# Mutating an antibody Fv against CHMP3

The target was charged multivesicular body protein 3 (CHMP3), a subunit of the membrane-remodelling ESCRT-III machinery. The site was a largely helical surface, rich in charged side chains, with a few hydrophobic ones among them.

Target sequence: MRVIDRQIRDIQREEEKVKRSIKDAAKKGQKDVCVILAKEMIQSKRAVSKLYASKAQMNSVLLSMKNQLAVLRVAGSLQKSTEVMKAMQNLVKVPEIQATMRELSKR

Starting Fv: VH: EVQLQQSGPELVKPGASVKMSCKASGYTFTNHYMHWVKQKPGQGLEWIGYIDPDDGDTKYNEKFKGKATLTSDKSSSTAYMELSSLASEDSAVYYCARELYHVGFDYWGQGTLVTVSA VL: NIMMTQSPSSLAVSAGEKVTMSCKSSQSLYDWLYDQNFLAWYQQKPGQSPKLLIYWASTRASGVPDRFTGSGSGTDFTLTISSVQAEDLAVYYCHQLYSGHTFGGGTKLEIK

A model of the two together, with the target as the first chain:
Amino acid sequence: MRVIDRQIRDIQREEEKVKRSIKDAAKKGQKDVCVILAKEMIQSKRAVSKLYASKAQMNSVLLSMKNQLAVLRVAGSLQKSTEVMKAMQNLVKVPEIQATMRELSKR
Amino acid sequence: EVQLQQSGPELVKPGASVKMSCKASGYTFTNHYMHWVKQKPGQGLEWIGYIDPDDGDTKYNEKFKGKATLTSDKSSSTAYMELSSLASEDSAVYYCARELYHVGFDYWGQGTLVTVSA
Amino acid sequence: NIMMTQSPSSLAVSAGEKVTMSCKSSQSLYDWLYDQNFLAWYQQKPGQSPKLLIYWASTRASGVPDRFTGSGSGTDFTLTISSVQAEDLAVYYCHQLYSGHTFGGGTKLEIK
Repeated sequence: MRVIDRQIRDIQREEEKVKRSIKDAAKKGQKDVCVILAKEMIQSKRAVSKLYASKAQMNSVLLSMKNQLAVLRVAGSLQKSTEVMKAMQNLVKVPEIQATMRELSKR
Repeated sequence: EVQLQQSGPELVKPGASVKMSCKASGYTFTNHYMHWVKQKPGQGLEWIGYIDPDDGDTKYNEKFKGKATLTSDKSSSTAYMELSSLASEDSAVYYCARELYHVGFDYWGQGTLVTVSA
Repeated sequence: NIMMTQSPSSLAVSAGEKVTMSCKSSQSLYDWLYDQNFLAWYQQKPGQSPKLLIYWASTRASGVPDRFTGSGSGTDFTLTISSVQAEDLAVYYCHQLYSGHTFGGGTKLEIK
């Protein structure tokens, strides 16, 4: 979770540099730089949206796991919690989340 | 008009250090990372590292840690690279290059020739 | 660390001929987050600094003639010059900026 938040902040910090560079290039009549950086800004906004969606999906999975643990605890099966804990650890490894985390770790 | 003007050629002896400069004009110096690239005569390009002129943050290719030191001066819009403990393998042309974020290096300096001779 | 391999290392052609050169990376340069391949091509004419030709694998930089075409994705990339001209005498470098920075070894193009 904090890895995604850090990535969002890092992207937004670079966005501020890009915004300043677009303004600077426009002021100095550097049209080709403006067009390139505008495309980068659009891609950056899309990247942030993808990270927010991934964060929401991961939060949803974590909440689902906490609810399942609460149900199992009420059912009185906590003495066998090692197997339940392994199953819950495996659920955190959902392929979509794993793919997202793998791509983020390459950064 | 964007320009990166590098300092003139250096002839130095083994074991010495050299500090070269890259003066930026035509854009706001602190808005772009500045990269340094090595090219031995008749050979390819090798990335050395970058500096963020806004806060002085640097990143180096592991091969050049301890060899190269990157600094900058906001007030003069100038980036610097110092090479230490020079040896014959350090004889090369060294370029500074401006980064367009996620695009590549859109402007390059003219290069600084460093020749290390006994 | 990502390795970049260019081939051929050199070639010579007559003016007007089509040229194709290859750049391969040891890892995919496709960034899922930006939906983009972070690969650039540079032209370095004799005695000059490198010049950006292509970025994002296939987008021409401003002022680059239409005869230059970048293509490919993932790990395999190609630079094509559809009708080589005398002024295209240069070494061409690919550059990955997906993770750190690595240049290919270059392809030297000579004109007969």

Nothing here was measured: every structure was computed, and each mutation's effect was inferred from the predicted interface. Heavy- and light-chain residues carry H: and L:, target residues have no prefix, and numbering is sequential along each chain. Each variant was built on and compared with the parent sequence, the best design up to that point.

## L:Y34W and L:S62W

With L:Y34W and L:S62W, the Fv was predicted to bind less avidly than the parent sequence. L:Y34 had lain against Q43, S44 and A47, and L:S62 against D32. Either tryptophan may have been too bulky, but the variant could not be placed reliably.

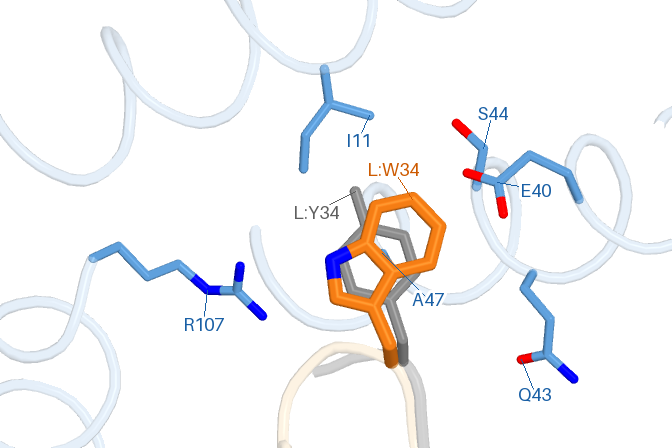
L:Y34W near E40, Q43, S44 and A47, with the old side chain gray, the new one orange and target residues blue. These views use one predicted model apiece and draw its polar contacts as dashes; some don't hold up in repeat predictions, and the text doesn't count them.

## H:H32F and H:H102R

Given H:H32F and H:H102R, affinity was expected to decrease. The histidines had hydrogen-bonded to S21 and E40, respectively. Phenylalanine cannot make such a bond, and arginine, though complementary to E40, may have been too long. The new contacts remained uncertain.

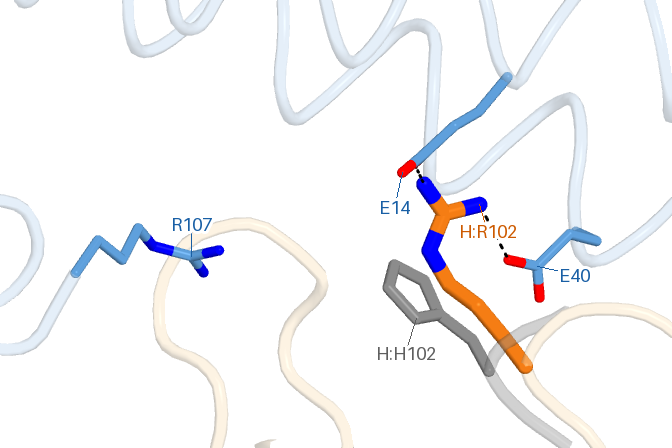
H:H102R with E14, E40 and R107.

## H:Y27E and L:L33W

Modelled binding after H:Y27E and L:L33W was far worse than the parent's. H:Y27 had only grazed D24 and K28, while L:L33 had rested on L51 and R107, its backbone bonded to K50. No dependable complex emerged; acid near D24 or crowding near L51 could have been responsible.

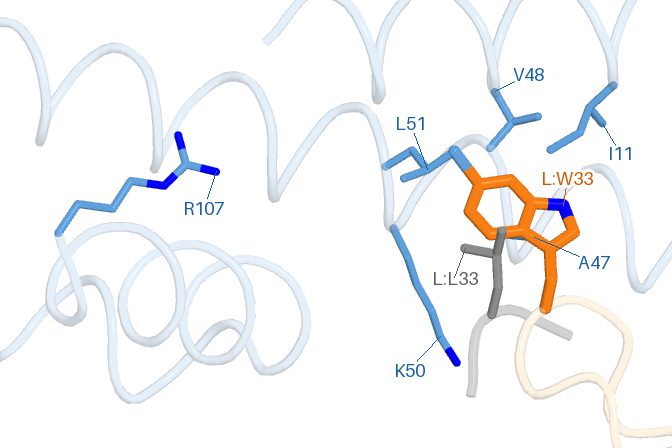
L:L33W among A47, K50, L51 and R107.

## H:G26F, H:Y27H and H:R98E

The H:G26F, H:Y27H and H:R98E variant was computed to bind far more weakly, with no settled orientation. The backbone of H:G26 had bonded to Q30, whereas H:Y27 and H:R98 had been peripheral. These positions often support antibody loop conformations, so the damage may have been indirect.

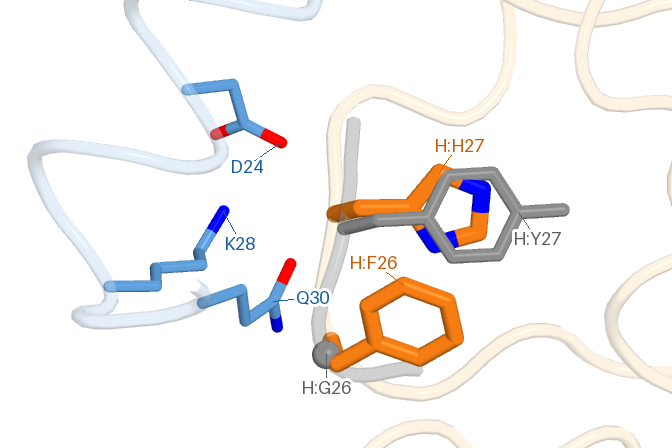
H:G26F and H:Y27H, laid onto the parent's pose, near D24, K28 and Q30.

## H:N31F and L:Y34E

The pair H:N31F and L:Y34E greatly underperformed the parent in the prediction. H:N31 had hydrogen-bonded to R20 and lain against R20 and S21. Phenylalanine removed that polar group, and glutamate at L:34 could have repelled nearby E40, though the model was too uncertain to show either effect.

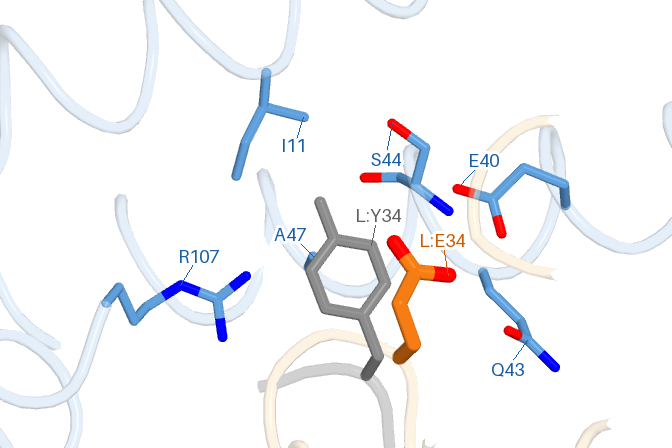
L:Y34E, laid onto the parent's pose, near E40, Q43, S44 and A47.

## H:T30L and H:L100R

An Fv carrying H:T30L and H:L100R was expected to bind less avidly, and its position was unresolved. H:T30 had bonded to K17 through its backbone, which leucine could in principle preserve. H:L100 had covered I36 and L37, a hydrophobic patch that seemed a poor home for arginine.

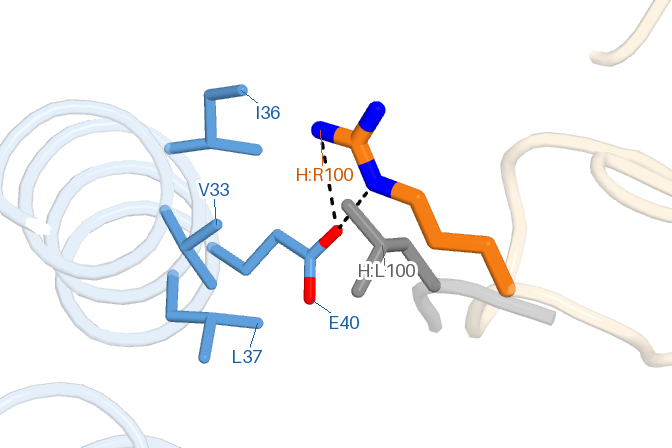
H:L100R with V33, I36, L37 and E40.

## H:G26Y and H:Y27N

With H:G26Y and H:Y27N, predicted affinity fell. As before, a ring replaced the glycine whose backbone met Q30, and the neighbouring tyrosine was lost. Distortion of the first heavy-chain loop was plausible, but there was no trustworthy structure to confirm it.

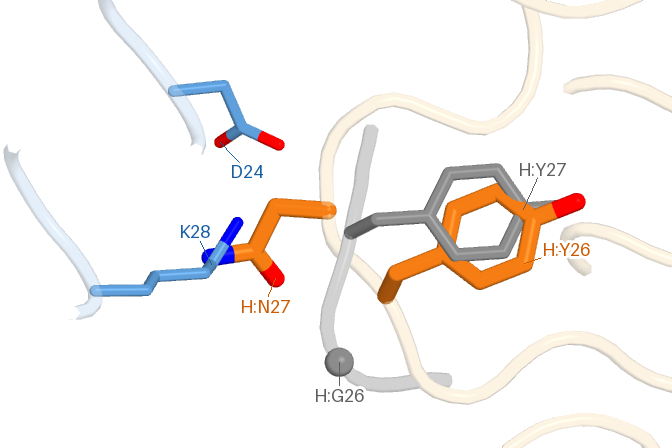
H:Y27N and H:G26Y, laid onto the parent's pose, beside D24 and K28.

## H:D54Y and H:R98H

Computed binding after H:D54Y and H:R98H was worse than the parent's. H:D54 had formed salt bridges with K17 and R20, while H:R98 had merely brushed V33. The variant's contacts were undetermined, but removing an acid opposite this basic patch was a likely cost.

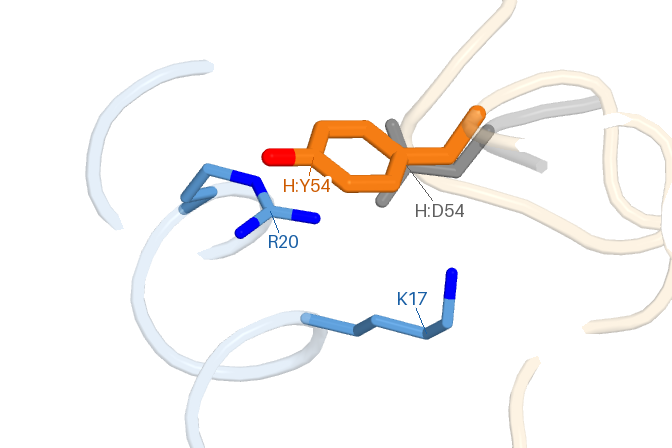
H:D54Y with K17 and R20.

## L:D31S and L:S99N

The L:D31S and L:S99N variant was predicted to bind tighter and became the parent sequence. L:31 exchanged its salt bridge with R107 for a hydrogen bond to E103, an acid that serine suits better than aspartate. L:99, previously just within reach of K106, now leaned on it and bonded to the R107 backbone.

Nearby, the backbones of L:S28 and L:Y30 gained bonds to R102, while L:L33 lost its hold on K50 and R107. The benefit could have come from either mutation or from the loops resettling.

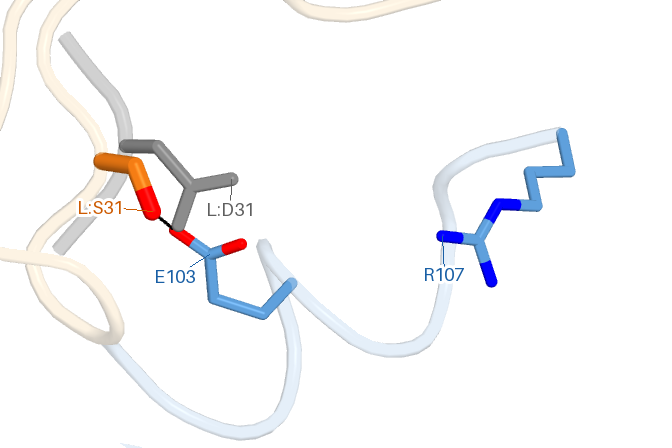
L:D31S with E103 and R107.

## H:Y33H and L:Y34F

Together, H:Y33H and L:Y34F fell far short of the parent in modelled binding. H:Y33 had bonded to E14 and lain along E14 and K17, and histidine may have lacked the reach. Phenylalanine kept the ring facing Q43, S44 and A47 but dropped its hydroxyl. With no reliable placement, the contacts could not explain so large a loss.

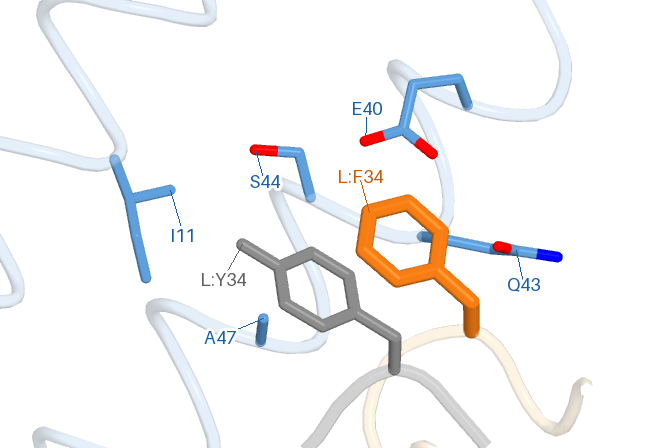
L:Y34F, laid onto the parent's pose, near E40, Q43, S44 and A47.

## H:N31L and L:A61L

With H:N31L and L:A61L, the Fv was expected to bind more avidly, and both mutations were carried forward. H:L31 gave up the hydrogen bond to R20 but spread across R20, S21 and D24. Leucine can cover the aliphatic parts of polar residues, perhaps fitting more easily than the phenylalanine tried earlier.

L:61, formerly clear of the target, now just reached I36. The gain, attributable to neither mutation alone, came despite losing the H:D54 bridge to R20 and the H:T30 bond to K17.

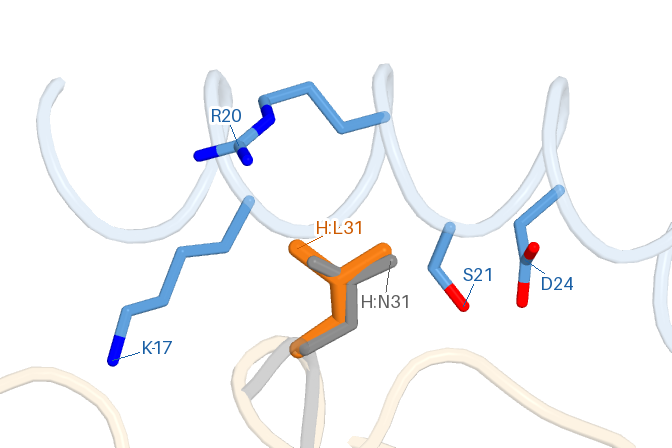
H:N31L with K17, R20, S21 and D24.

## L:D35T and L:Y55N

After L:D35T and L:Y55N, expected affinity dropped sharply. L:D35 had been marginal to K50, but the framework residue L:Y55 had rested on I36. A small, polar asparagine would probably cover that isoleucine poorly, although no credible arrangement was found.

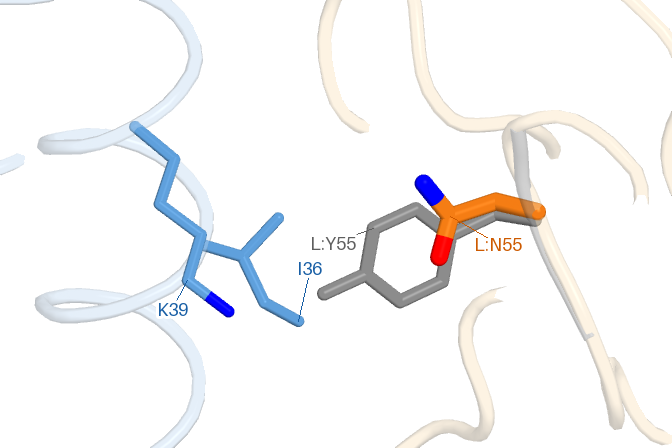
L:Y55N, laid onto the parent's pose, near I36 and K39.

## H:Y33L, H:L100D and L:S31G

Predicted binding after H:Y33L, H:L100D and L:S31G was far worse, leaving the geometry in doubt. The mutations removed the hydroxyls that bonded to E14 and E103 and put a charge where leucine had covered I36 and L37. Burying aspartate there seemed especially costly, but was not tested alone.

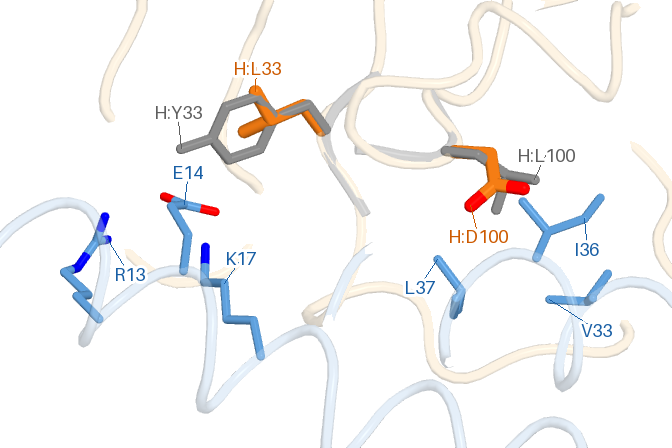
H:L100D and H:Y33L, laid onto the parent's pose, with E14, K17, V33, I36 and L37.

## H:L31M and H:L100R

The H:L31M and H:L100R variant was computed to bind more weakly, and it sat differently on the target. H:31 moved from R20, S21 and D24 to R13 and K17. H:R100 left I36 and L37 for a salt bridge with E40, and the bonds from H:G26 to Q30 and H:T28 to D24 disappeared. The new contacts apparently did not repay those losses.

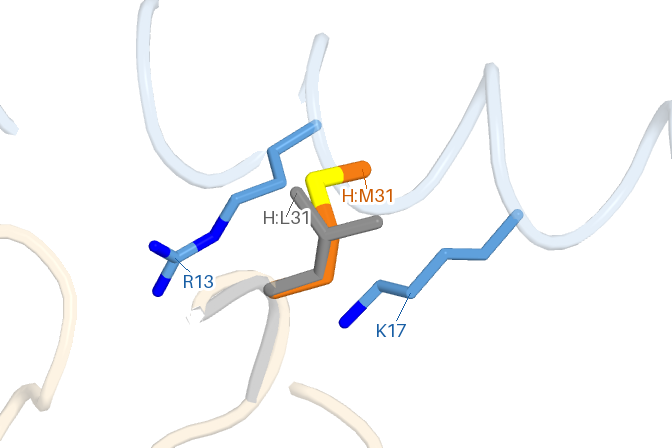
H:L31M with R13 and K17, the old binder laid onto the new pose.

## H:H32Y, H:E99Q and L:Y34R

The combination H:H32Y, H:E99Q and L:Y34R greatly outperformed the parent in the prediction and replaced it. L:R34 stayed against Q43 and S44 while adding a salt bridge to E40 and a hydrogen bond to its backbone. The tryptophan, glutamate and phenylalanine tried there offered no such positive charge.

H:Y32 lost the histidine's bond to S21 and only skimmed the target, and H:99 made no steady contact before or after. Elsewhere, H:Y101 gained a hold on K17 and H:D54 a salt bridge to it, while H:Y33 released E14. Arginine was the most visible explanation, but its contribution was not isolated.

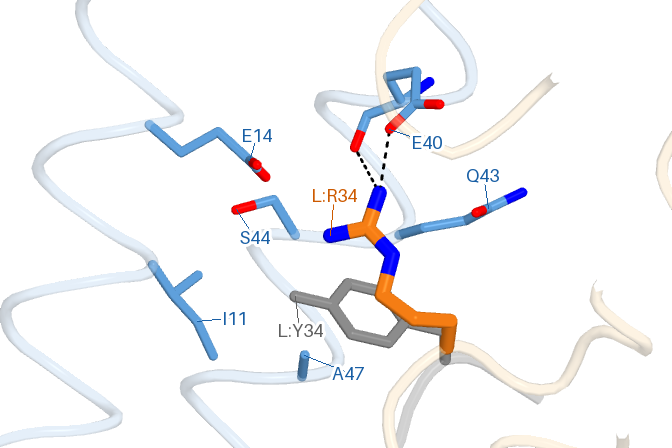
L:Y34R with E14, E40, Q43, S44 and A47.

## H:L31E, L:S31P and L:S62T

With H:L31E, L:S31P and L:S62T, the Fv was predicted to bind far less avidly. H:E31 gained a salt bridge to R20 but no longer covered S21 or D24. L:P31 lost the bond to E103, and L:T62 still touched D32 but lacked the hydrogen bond serine had been making. Proline may also have strained its loop.

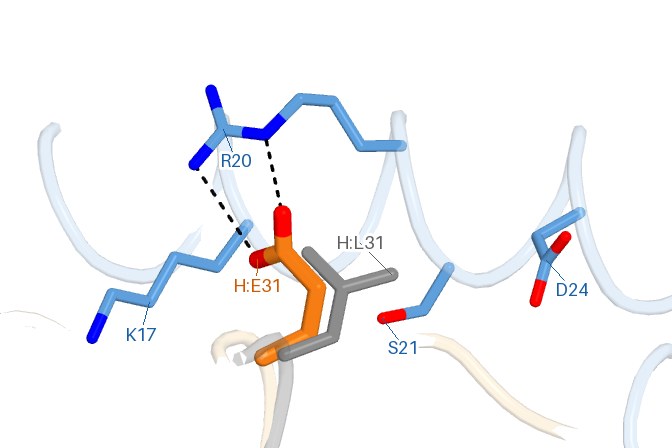
H:L31E with K17, R20, S21 and D24.

## The resulting design

The best design carried H:N31L, H:H32Y, H:E99Q, L:D31S, L:Y34R, L:A61L and L:S99N. Its interface was confidently modelled, and its predicted binding was far better than that of the starting Fv.

Final Fv: VH: EVQLQQSGPELVKPGASVKMSCKASGYTFTLYYMHWVKQKPGQGLEWIGYIDPDDGDTKYNEKFKGKATLTSDKSSSTAYMELSSLASEDSAVYYCARQLYHVGFDYWGQGTLVTVSA VL: NIMMTQSPSSLAVSAGEKVTMSCKSSQSLYSWLRDQNFLAWYQQKPGQSPKLLIYWASTRLSGVPDRFTGSGSGTDFTLTISSVQAEDLAVYYCHQLYNGHTFGGGTKLEIK

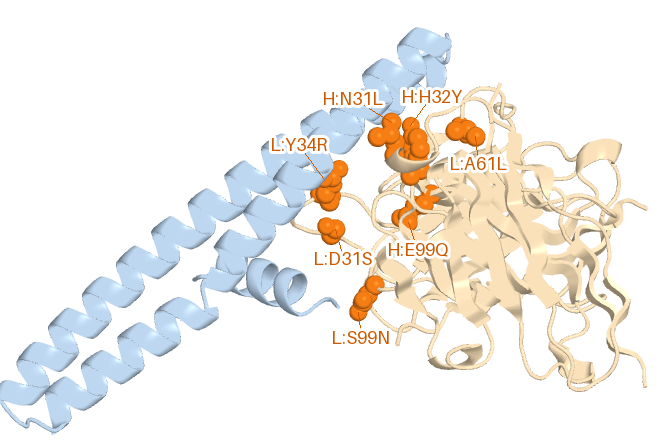
The whole final complex, target pale blue and binder pale orange, with side chains that differ from the start as orange spheres.

## What the predictions favored

Because mutations always came in groups, preferences at single positions remained inferences. The predictions favored hydrophobic cover for I36 and L37, supplied by H:L100 and L:Y55, with H:Y101 spanning both neighbouring helices. Leucine at H:31 suited the surface of R20, S21 and D24, and L:W32 and L:L33 provided bulk around K50 and L51.

Around these, the models favored matched charges: arginine at L:34 and histidine at H:102 facing E40, and aspartates at H:52 and H:54 facing K17. Neutral hydrogen-bonding side chains suited the edges, with H:T28 at D24, L:S62 at D32, L:S31 and L:Y98 at E103, and L:N99 at the R107 backbone.

The predictions argued against a charge at H:100, an acid or a different ring at L:34, replacing H:G26 and H:Y27, and trading broad packing for an isolated salt bridge.